Biochemist: The target is a DUF2283 domain-containing protein from Chloroflexota: MAFDAGQGHREEFGRERLQVKIYWQEIRRGQRLVMDADDHEEEIGGVRLNKGVYDAFAKTFGYDPGRAVKGIATLEQAKEFVESLRPWELFEGTQDLTVEEEVRSEPT

The starting antibody Fv, numbered sequentially along each chain, is: VH: EVQLVQSGAEVKKPGSSVKVSCKASGGDFDELAISWVRQAPGQGLEWMGVIIHLFDIINYAQKFQGRVTITADESTSTAYMELSSLRSEDTAVYYCARTDLAEGKSGFLYWGQGTLVTVSS VL: NFMLTQPHSVSESPGKTVTISCTRSSGSIGRGYVQWYQQRPGSAPTTVIYENNKRASGVPDRFSGSIDSSSNSASLTISGLKTEDEADYYCQSYDVRKKTYVFGGGTKLTVL

This is the structural model for those sequences.
Amino acid sequence: MAFDAGQGHREEFGRERLQVKIYWQEIRRGQRLVMDADDHEEEIGGVRLNKGVYDAFAKTFGYDPGRAVKGIATLEQAKEFVESLRPWELFEGTQDLTVEEEVRSEPT
Amino acid sequence: EVQLVQSGAEVKKPGSSVKVSCKASGGDFDELAISWVRQAPGQGLEWMGVIIHLFDIINYAQKFQGRVTITADESTSTAYMELSSLRSEDTAVYYCARTDLAEGKSGFLYWGQGTLVTVSS
Amino acid sequence: NFMLTQPHSVSESPGKTVTISCTRSSGSIGRGYVQWYQQRPGSAPTTVIYENNKRASGVPDRFSGSIDSSSNSASLTISGLKTEDEADYYCQSYDVRKKTYVFGGGTKLTVL
Repeated sequence: MAFDAGQGHREEFGRERLQVKIYWQEIRRGQRLVMDADDHEEEIGGVRLNKGVYDAFAKTFGYDPGRAVKGIATLEQAKEFVESLRPWELFEGTQDLTVEEEVRSEPT
Repeated sequence: EVQLVQSGAEVKKPGSSVKVSCKASGGDFDELAISWVRQAPGQGLEWMGVIIHLFDIINYAQKFQGRVTITADESTSTAYMELSSLRSEDTAVYYCARTDLAEGKSGFLYWGQGTLVTVSS
Repeated sequence: NFMLTQPHSVSESPGKTVTISCTRSSGSIGRGYVQWYQQRPGSAPTTVIYENNKRASGVPDRFSGSIDSSSNSASLTISGLKTEDEADYYCQSYDVRKKTYVFGGGTKLTVL
């Protein structure tokens, strides 16, 4: 058996694998990028419509507390800017994660 | 040129509130993170909180949570810090400092001149 | 939050070199950029080093910053000390998870 139940079993007591999801969520003036770790949400970036163009913000290593750009022509370009900064990588265990393709509806 | 200009010194009684202003010039106010940092006499620097007005992000140091309110007025390019329930320990110089989010440089590259707040009976 | 620990004071003669340490108490020093600020008596702080090792505009090249992962610390090194370097020096980093800035306790540099 490749699985070592004795070591893995004892080591896993009191530990749980954290389920981490990364998704865009609709909001009144745009979208927010959410990292949800076991029902604990962290907003790690966002885009907002302002006077016909989009402003974008993302948490990034090296640009404390983050980086922002104003005046992006389209929503998709603004989202691409945020995702290019990979803000989820500021947190451990997230480097292989990808953003969900489906945008989630506005919270009630 | 880039400047942060703060309001003048204040003398306050215990239990009152103080509101310090920080007017930013040079650059786009929406692209700034404005932090507030205080320094009691003979002591070190103590971060109080930050505002990123563009995204309505406001974070406070735990020590000041519940007593500090940081706001901004984009139309005047001015940030404000209000500290309530003042005590003698709140006697300090209060600085604002900025990070330019669009330049991608970390840290507080520009500082205001400081505002002395004295809390005495 | 983590803490940043600096020596309370250091002193050295003009023309010599001094190093001021900044040790992070938990988590890696490399997980956040370290800044260094200089503060002369009666004045606001000014930035001397940002992003671990980059000099702010107008700062002489005798100021340098570095990171050492083995000691979990940052260092400010000032060579060719001048009497005008006499000041308080603070290190600072940012904790992205807690959304807080952390300052070191400060180091008084005396140039004898």

Structural biologist: All the structures and binding effects we discuss are computational predictions, not measurements.

Biochemist: Is threonine in place of VL Arg31 an improvement or a regression?

Structural biologist: Neither; predicted binding is on par, so the starting design remains our baseline. This CDR-L1 arginine only grazes target Phe61 and Glu92, and threonine makes no lasting contact, so apparently little is lost.

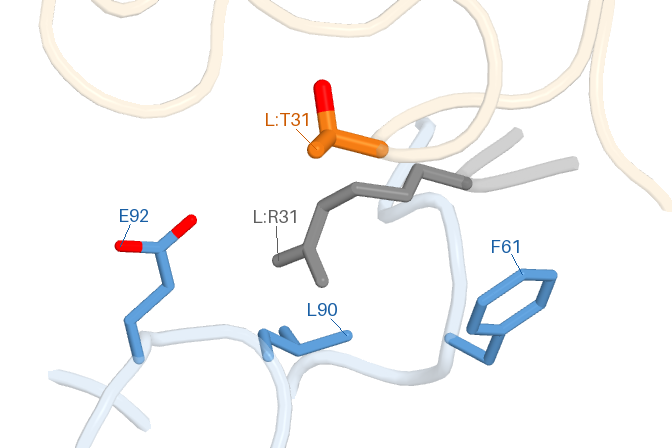
Threonine (orange) in place of VL Arg31 (gray), with target Phe61, Leu90 and Glu92 (blue). Throughout, dashed lines are the polar contacts of just the one model drawn; the discussion ignores those that don't recur across predictions.

Biochemist: Which way does binding move with arginine in place of VH Ala33 and serine in place of VH Asp56?

Structural biologist: Downward, in the prediction. The CDR-H1 alanine sits against target Pro65, and arginine reaches Asp64 too, but serine forfeits a CDR-H2 salt bridge to target Arg48. Either crowding or the missing charge could be responsible.

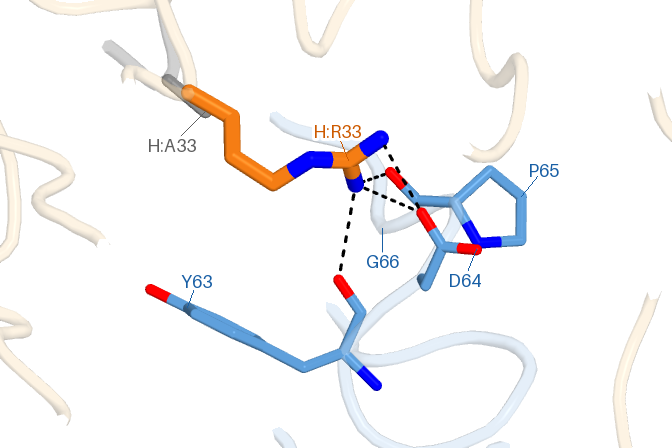
Arginine in place of VH Ala33, with target Asp64 and Pro65.

Biochemist: Do tryptophan in place of VH Phe55 and glutamate in place of VH Leu101 reduce affinity?

Structural biologist: Yes, predicted affinity falls sharply. The phenylalanine covers target strand residues Gly46 to Arg48 and Asp55 to Phe57. The leucine meets target Pro65, Arg67 and Ala68, pairing backbones with Ala68. Extra bulk or buried charge may disrupt these patches, but the candidate cannot be placed reliably.

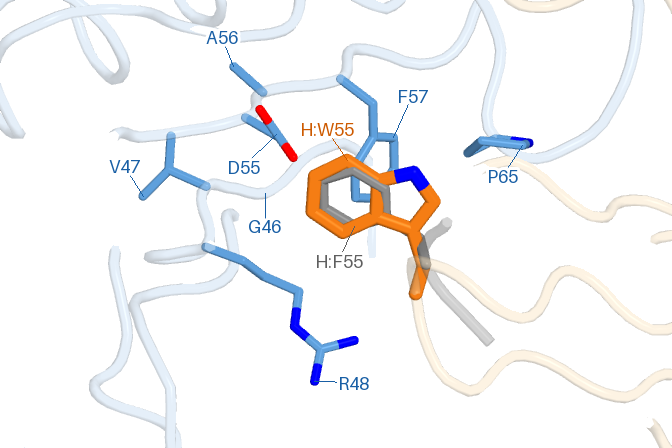
Tryptophan in place of VH Phe55, with target Arg48, Asp55 and Phe57.

Biochemist: So if I put methionine in place of VH Ile52 and alanine in place of VH Lys105, does binding go down?

Structural biologist: No, it is predicted to rise, and this becomes the baseline. Methionine keeps isoleucine's contacts with target Phe57 and Pro65. In CDR-H3, lysine brushes target Tyr63, whereas alanine brushes Gly62. VL Tyr101 gains a hydrogen bond to the target's Asp64 backbone, perhaps through subtle resettling, but neither substitution can take sole credit.

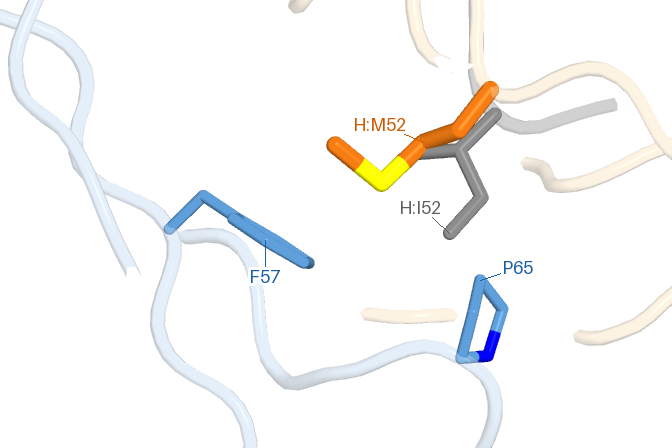
Methionine in place of VH Ile52, with target Phe57 and Pro65.

Biochemist: Tell me what tyrosine in place of VL Val96 does to affinity.

Structural biologist: It raises predicted affinity and is carried forward. Valine, in CDR-L3, hardly reaches target Leu90 and Phe91. Tyrosine rests against target Phe61 and Leu90 and hydrogen-bonds to Asp64 and the Gly62 backbone. A ring with a polar tip seems suited to this partly hydrophobic, partly polar surface.

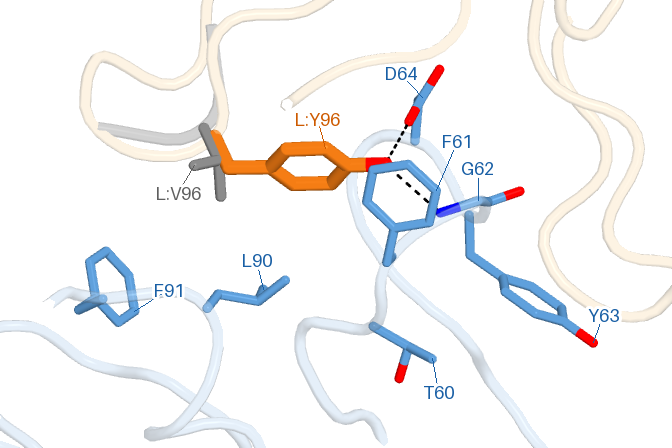
Tyrosine in place of VL Val96, with target Phe61, Gly62, Asp64 and Leu90.

Biochemist: Does serine in place of VL Gly32 improve binding, or is it a liability?

Structural biologist: It is predicted to be neutral, so the baseline stands. Both residues merely skim target Phe61, and the added hydroxyl finds no target partner.

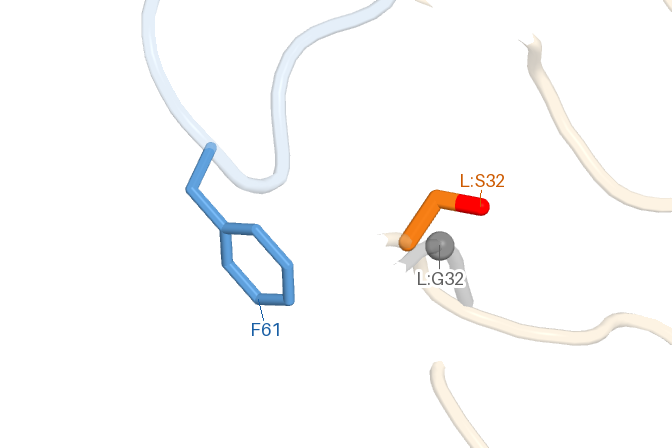
Serine in place of VL Gly32, with target Phe61.

Biochemist: Is a candidate with tyrosine in place of VH Leu54 and tryptophan in place of VL Tyr33 an improvement or a regression?

Structural biologist: A large predicted regression. The baseline leucine lies against target Asp55 and Lys70, and VL Tyr33 against target Phe61 and Gly62. Larger side chains may not fit, though there is no dependable model of the new contacts.

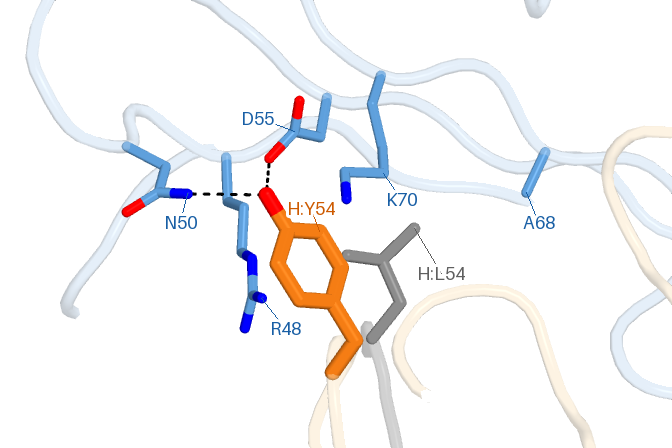
Tyrosine in place of VH Leu54, with target Asp55 and Lys70.

Biochemist: In what direction, if any, would glycine in place of VH Ser106 move binding?

Structural biologist: Downward, as modelled. This CDR-H3 serine hydrogen-bonds to target Asp64 and the Gly62 backbone, while glycine only brushes Gly62. VH Thr99 also loses its bond to target Asp64, and VH Met52 its contact with target Pro65. The hydroxyl probably helps anchor that target loop.

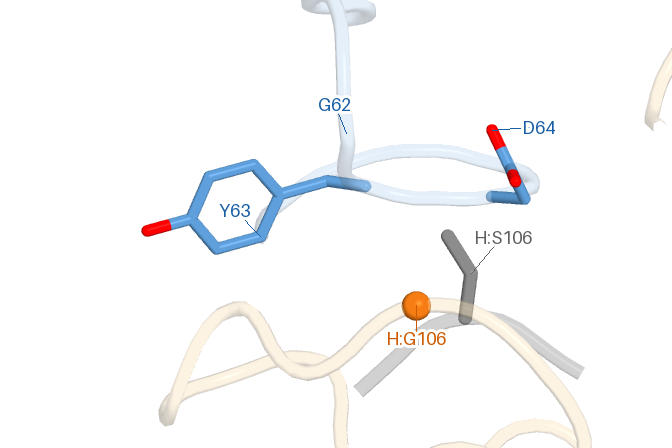
Glycine in place of VH Ser106, with target Gly62 and Asp64.

Biochemist: Do phenylalanine in place of VH Leu54 and asparagine in place of VH Ile57 reduce affinity?

Structural biologist: Yes, computed affinity drops steeply. Leucine contacts target Asp55 and Lys70, whereas phenylalanine engages Asp55 and Arg48, and neighbouring VH Phe55 loses its packing against both. Polar asparagine also gives up isoleucine's contact with target Phe57. Together they appear to disorganize CDR-H2's hydrophobic patch.

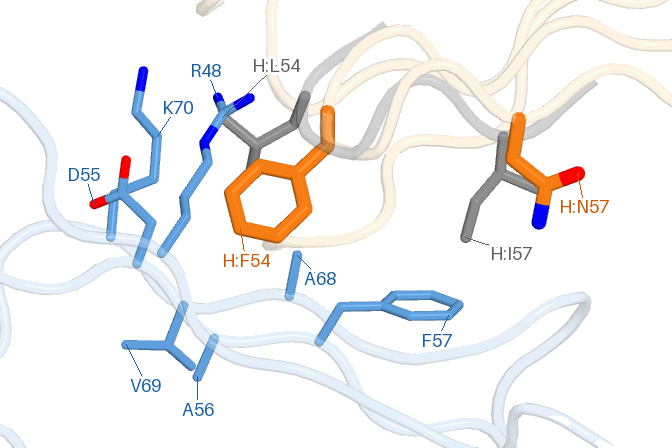
Phenylalanine in place of VH Leu54 and asparagine in place of VH Ile57, with target Arg48, Asp55 and Phe57.

Biochemist: If I introduce valine in place of VH Ala105 and serine in place of VL Arg97, does binding go down?

Structural biologist: No, predicted binding holds steady, and the baseline is unchanged. Valine, like alanine, just grazes target Gly62, while serine loosens arginine's contact with target Phe91. Hydrogen bonds gained and lost around target Tyr63 and Asp64 may roughly balance.

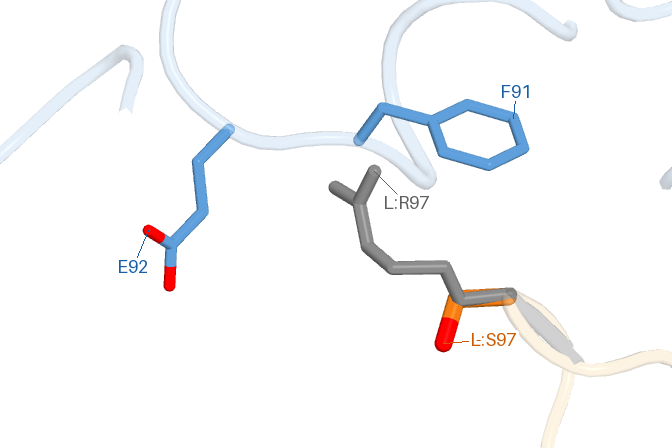
Serine in place of VL Arg97, with target Phe91 and Glu92.

Biochemist: Tell me what proline in place of VH Ile57 and arginine in place of VL Gly30 do to affinity.

Structural biologist: They lower predicted affinity greatly. Isoleucine leans on target Phe57, and glycine lightly touches target Phe61. Proline could distort CDR-H2, or arginine could strain CDR-L1, but the modelled complex is too uncertain to tell.

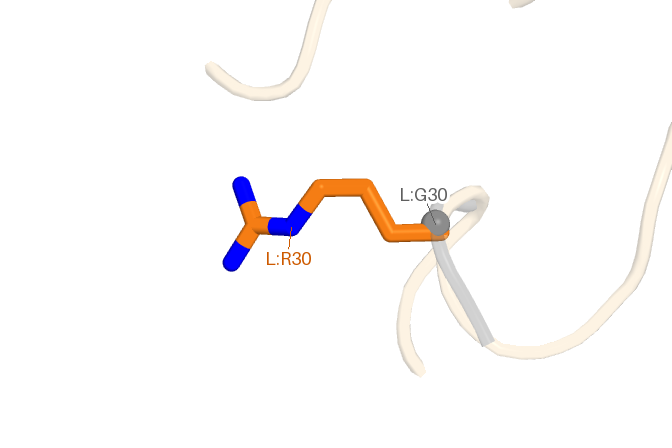
Arginine in place of VL Gly30, overlaid on the baseline pose, with no target residue near enough to draw.

Biochemist: Do tyrosine in place of VH Gly107 and isoleucine in place of VL Arg97 improve binding, or are they a liability?

Structural biologist: The pair is a serious predicted liability. Glycine skims target Asp64, and tyrosine skims Tyr63 instead. Isoleucine meets target Gly6 rather than Phe91, suggesting a shifted pose. VH Thr99 and VL Tyr96 lose their hydrogen bonds to target Asp64, although VL Tyr94 gains one.

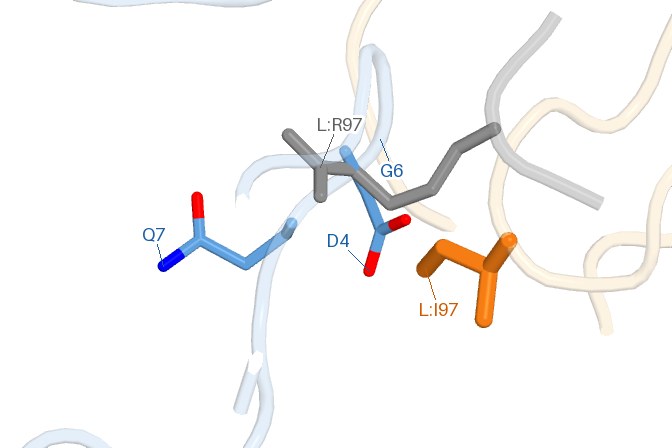
Isoleucine in place of VL Arg97, with the baseline overlaid on the new pose beside target Asp4, Gly6 and Gln7.

Biochemist: Is leucine in place of VH Glu31, with threonine in place of VL Gly30, an improvement or a regression?

Structural biologist: A predicted improvement, and both join the baseline. The CDR-H1 glutamate scarcely contacts target Lys70, whereas leucine nestles against Ala68 and Lys70, plausibly using the lysine's hydrocarbon stem. Threonine, like glycine, only grazes target Phe61. The contacts point toward leucine, but its effect isn't isolated.

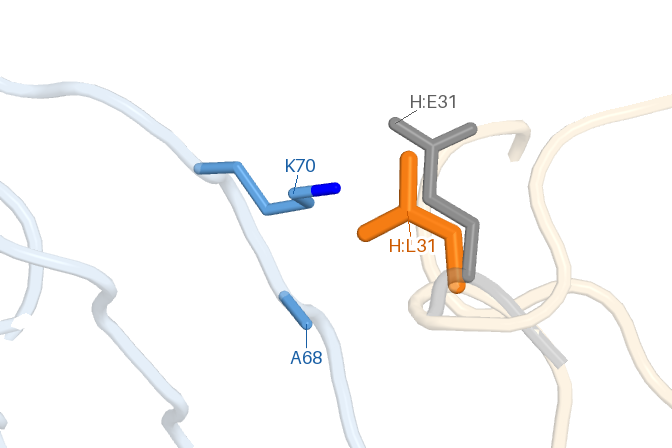
Leucine in place of VH Glu31, with target Ala68 and Lys70.

Biochemist: Which way, if any, would phenylalanine in place of VL Tyr101 move binding?

Structural biologist: Downward, by prediction, so tyrosine stays. The CDR-L3 ring still rests on target Asp64, but its hydrogen bond to that residue's backbone disappears, as does the one from VH Thr99. CDR-H2 also loses some contacts, suggesting that the hydroxyl steadies the wider interface.

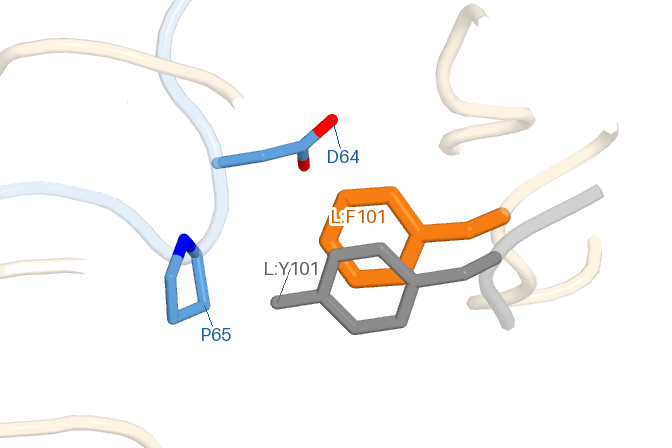
Phenylalanine in place of VL Tyr101, with target Asp64 and Pro65.

Biochemist: Do glutamine in place of VH Ala102 and asparagine in place of VH Ser106 reduce affinity?

Structural biologist: Yes, expected affinity falls, and neither is kept. Alanine and glutamine both make only glancing contacts around target Ala68. Asparagine lies against target Tyr63 but lacks serine's hydrogen bond to Asp64. As with glycine there, losing that bond is a plausible cause.

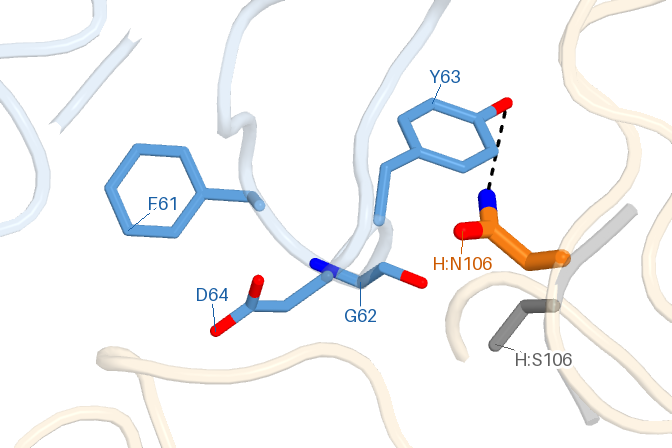
Asparagine in place of VH Ser106, with target Tyr63 and Asp64.

Biochemist: Which design comes out best overall?

Structural biologist: The one carrying VH Leu31, Met52 and Ala105 with VL Thr30 and Tyr96. Its interface is confidently modelled, and it is predicted to bind far better than the start: VH: EVQLVQSGAEVKKPGSSVKVSCKASGGDFDLLAISWVRQAPGQGLEWMGVIMHLFDIINYAQKFQGRVTITADESTSTAYMELSSLRSEDTAVYYCARTDLAEGASGFLYWGQGTLVTVSS VL: NFMLTQPHSVSESPGKTVTISCTRSSGSITRGYVQWYQQRPGSAPTTVIYENNKRASGVPDRFSGSIDSSSNSASLTISGLKTEDEADYYCQSYDYRKKTYVFGGGTKLTVL

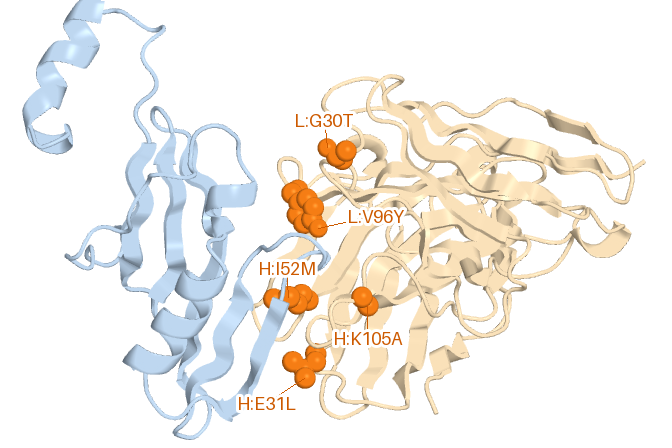
The final complex, with the target pale blue, the binder pale orange and the substituted side chains as orange spheres.

Biochemist: So what does this target want from a binder?

Structural biologist: The predictions favor hydroxyl groups around the target loop from Phe61 to Pro65, especially at Asp64. Single substitutions support VL Tyr96, VL Tyr101 and VH Ser106 there.

They also favor hydrophobic side chains against the target's strands: VH Met52, Leu54, Phe55 and Ile57 around target Asp55 and Phe57, and VH Leu31 and Leu101 by target Ala68. Acidic residues complement the nearby charges, with VH Asp28 and Asp30 meeting target Lys70, and VH Asp56 meeting target Arg29 and Arg48.

The models argue against removing those hydroxyls. Less certainly, since the substitutions come in pairs, they disfavor extra bulk at VH Ala33, Leu54, Phe55 and Gly107 or VL Tyr33, losing VH Asp56's charge, polar replacements for VH Ile57 or Leu101, and proline in place of VH Ile57.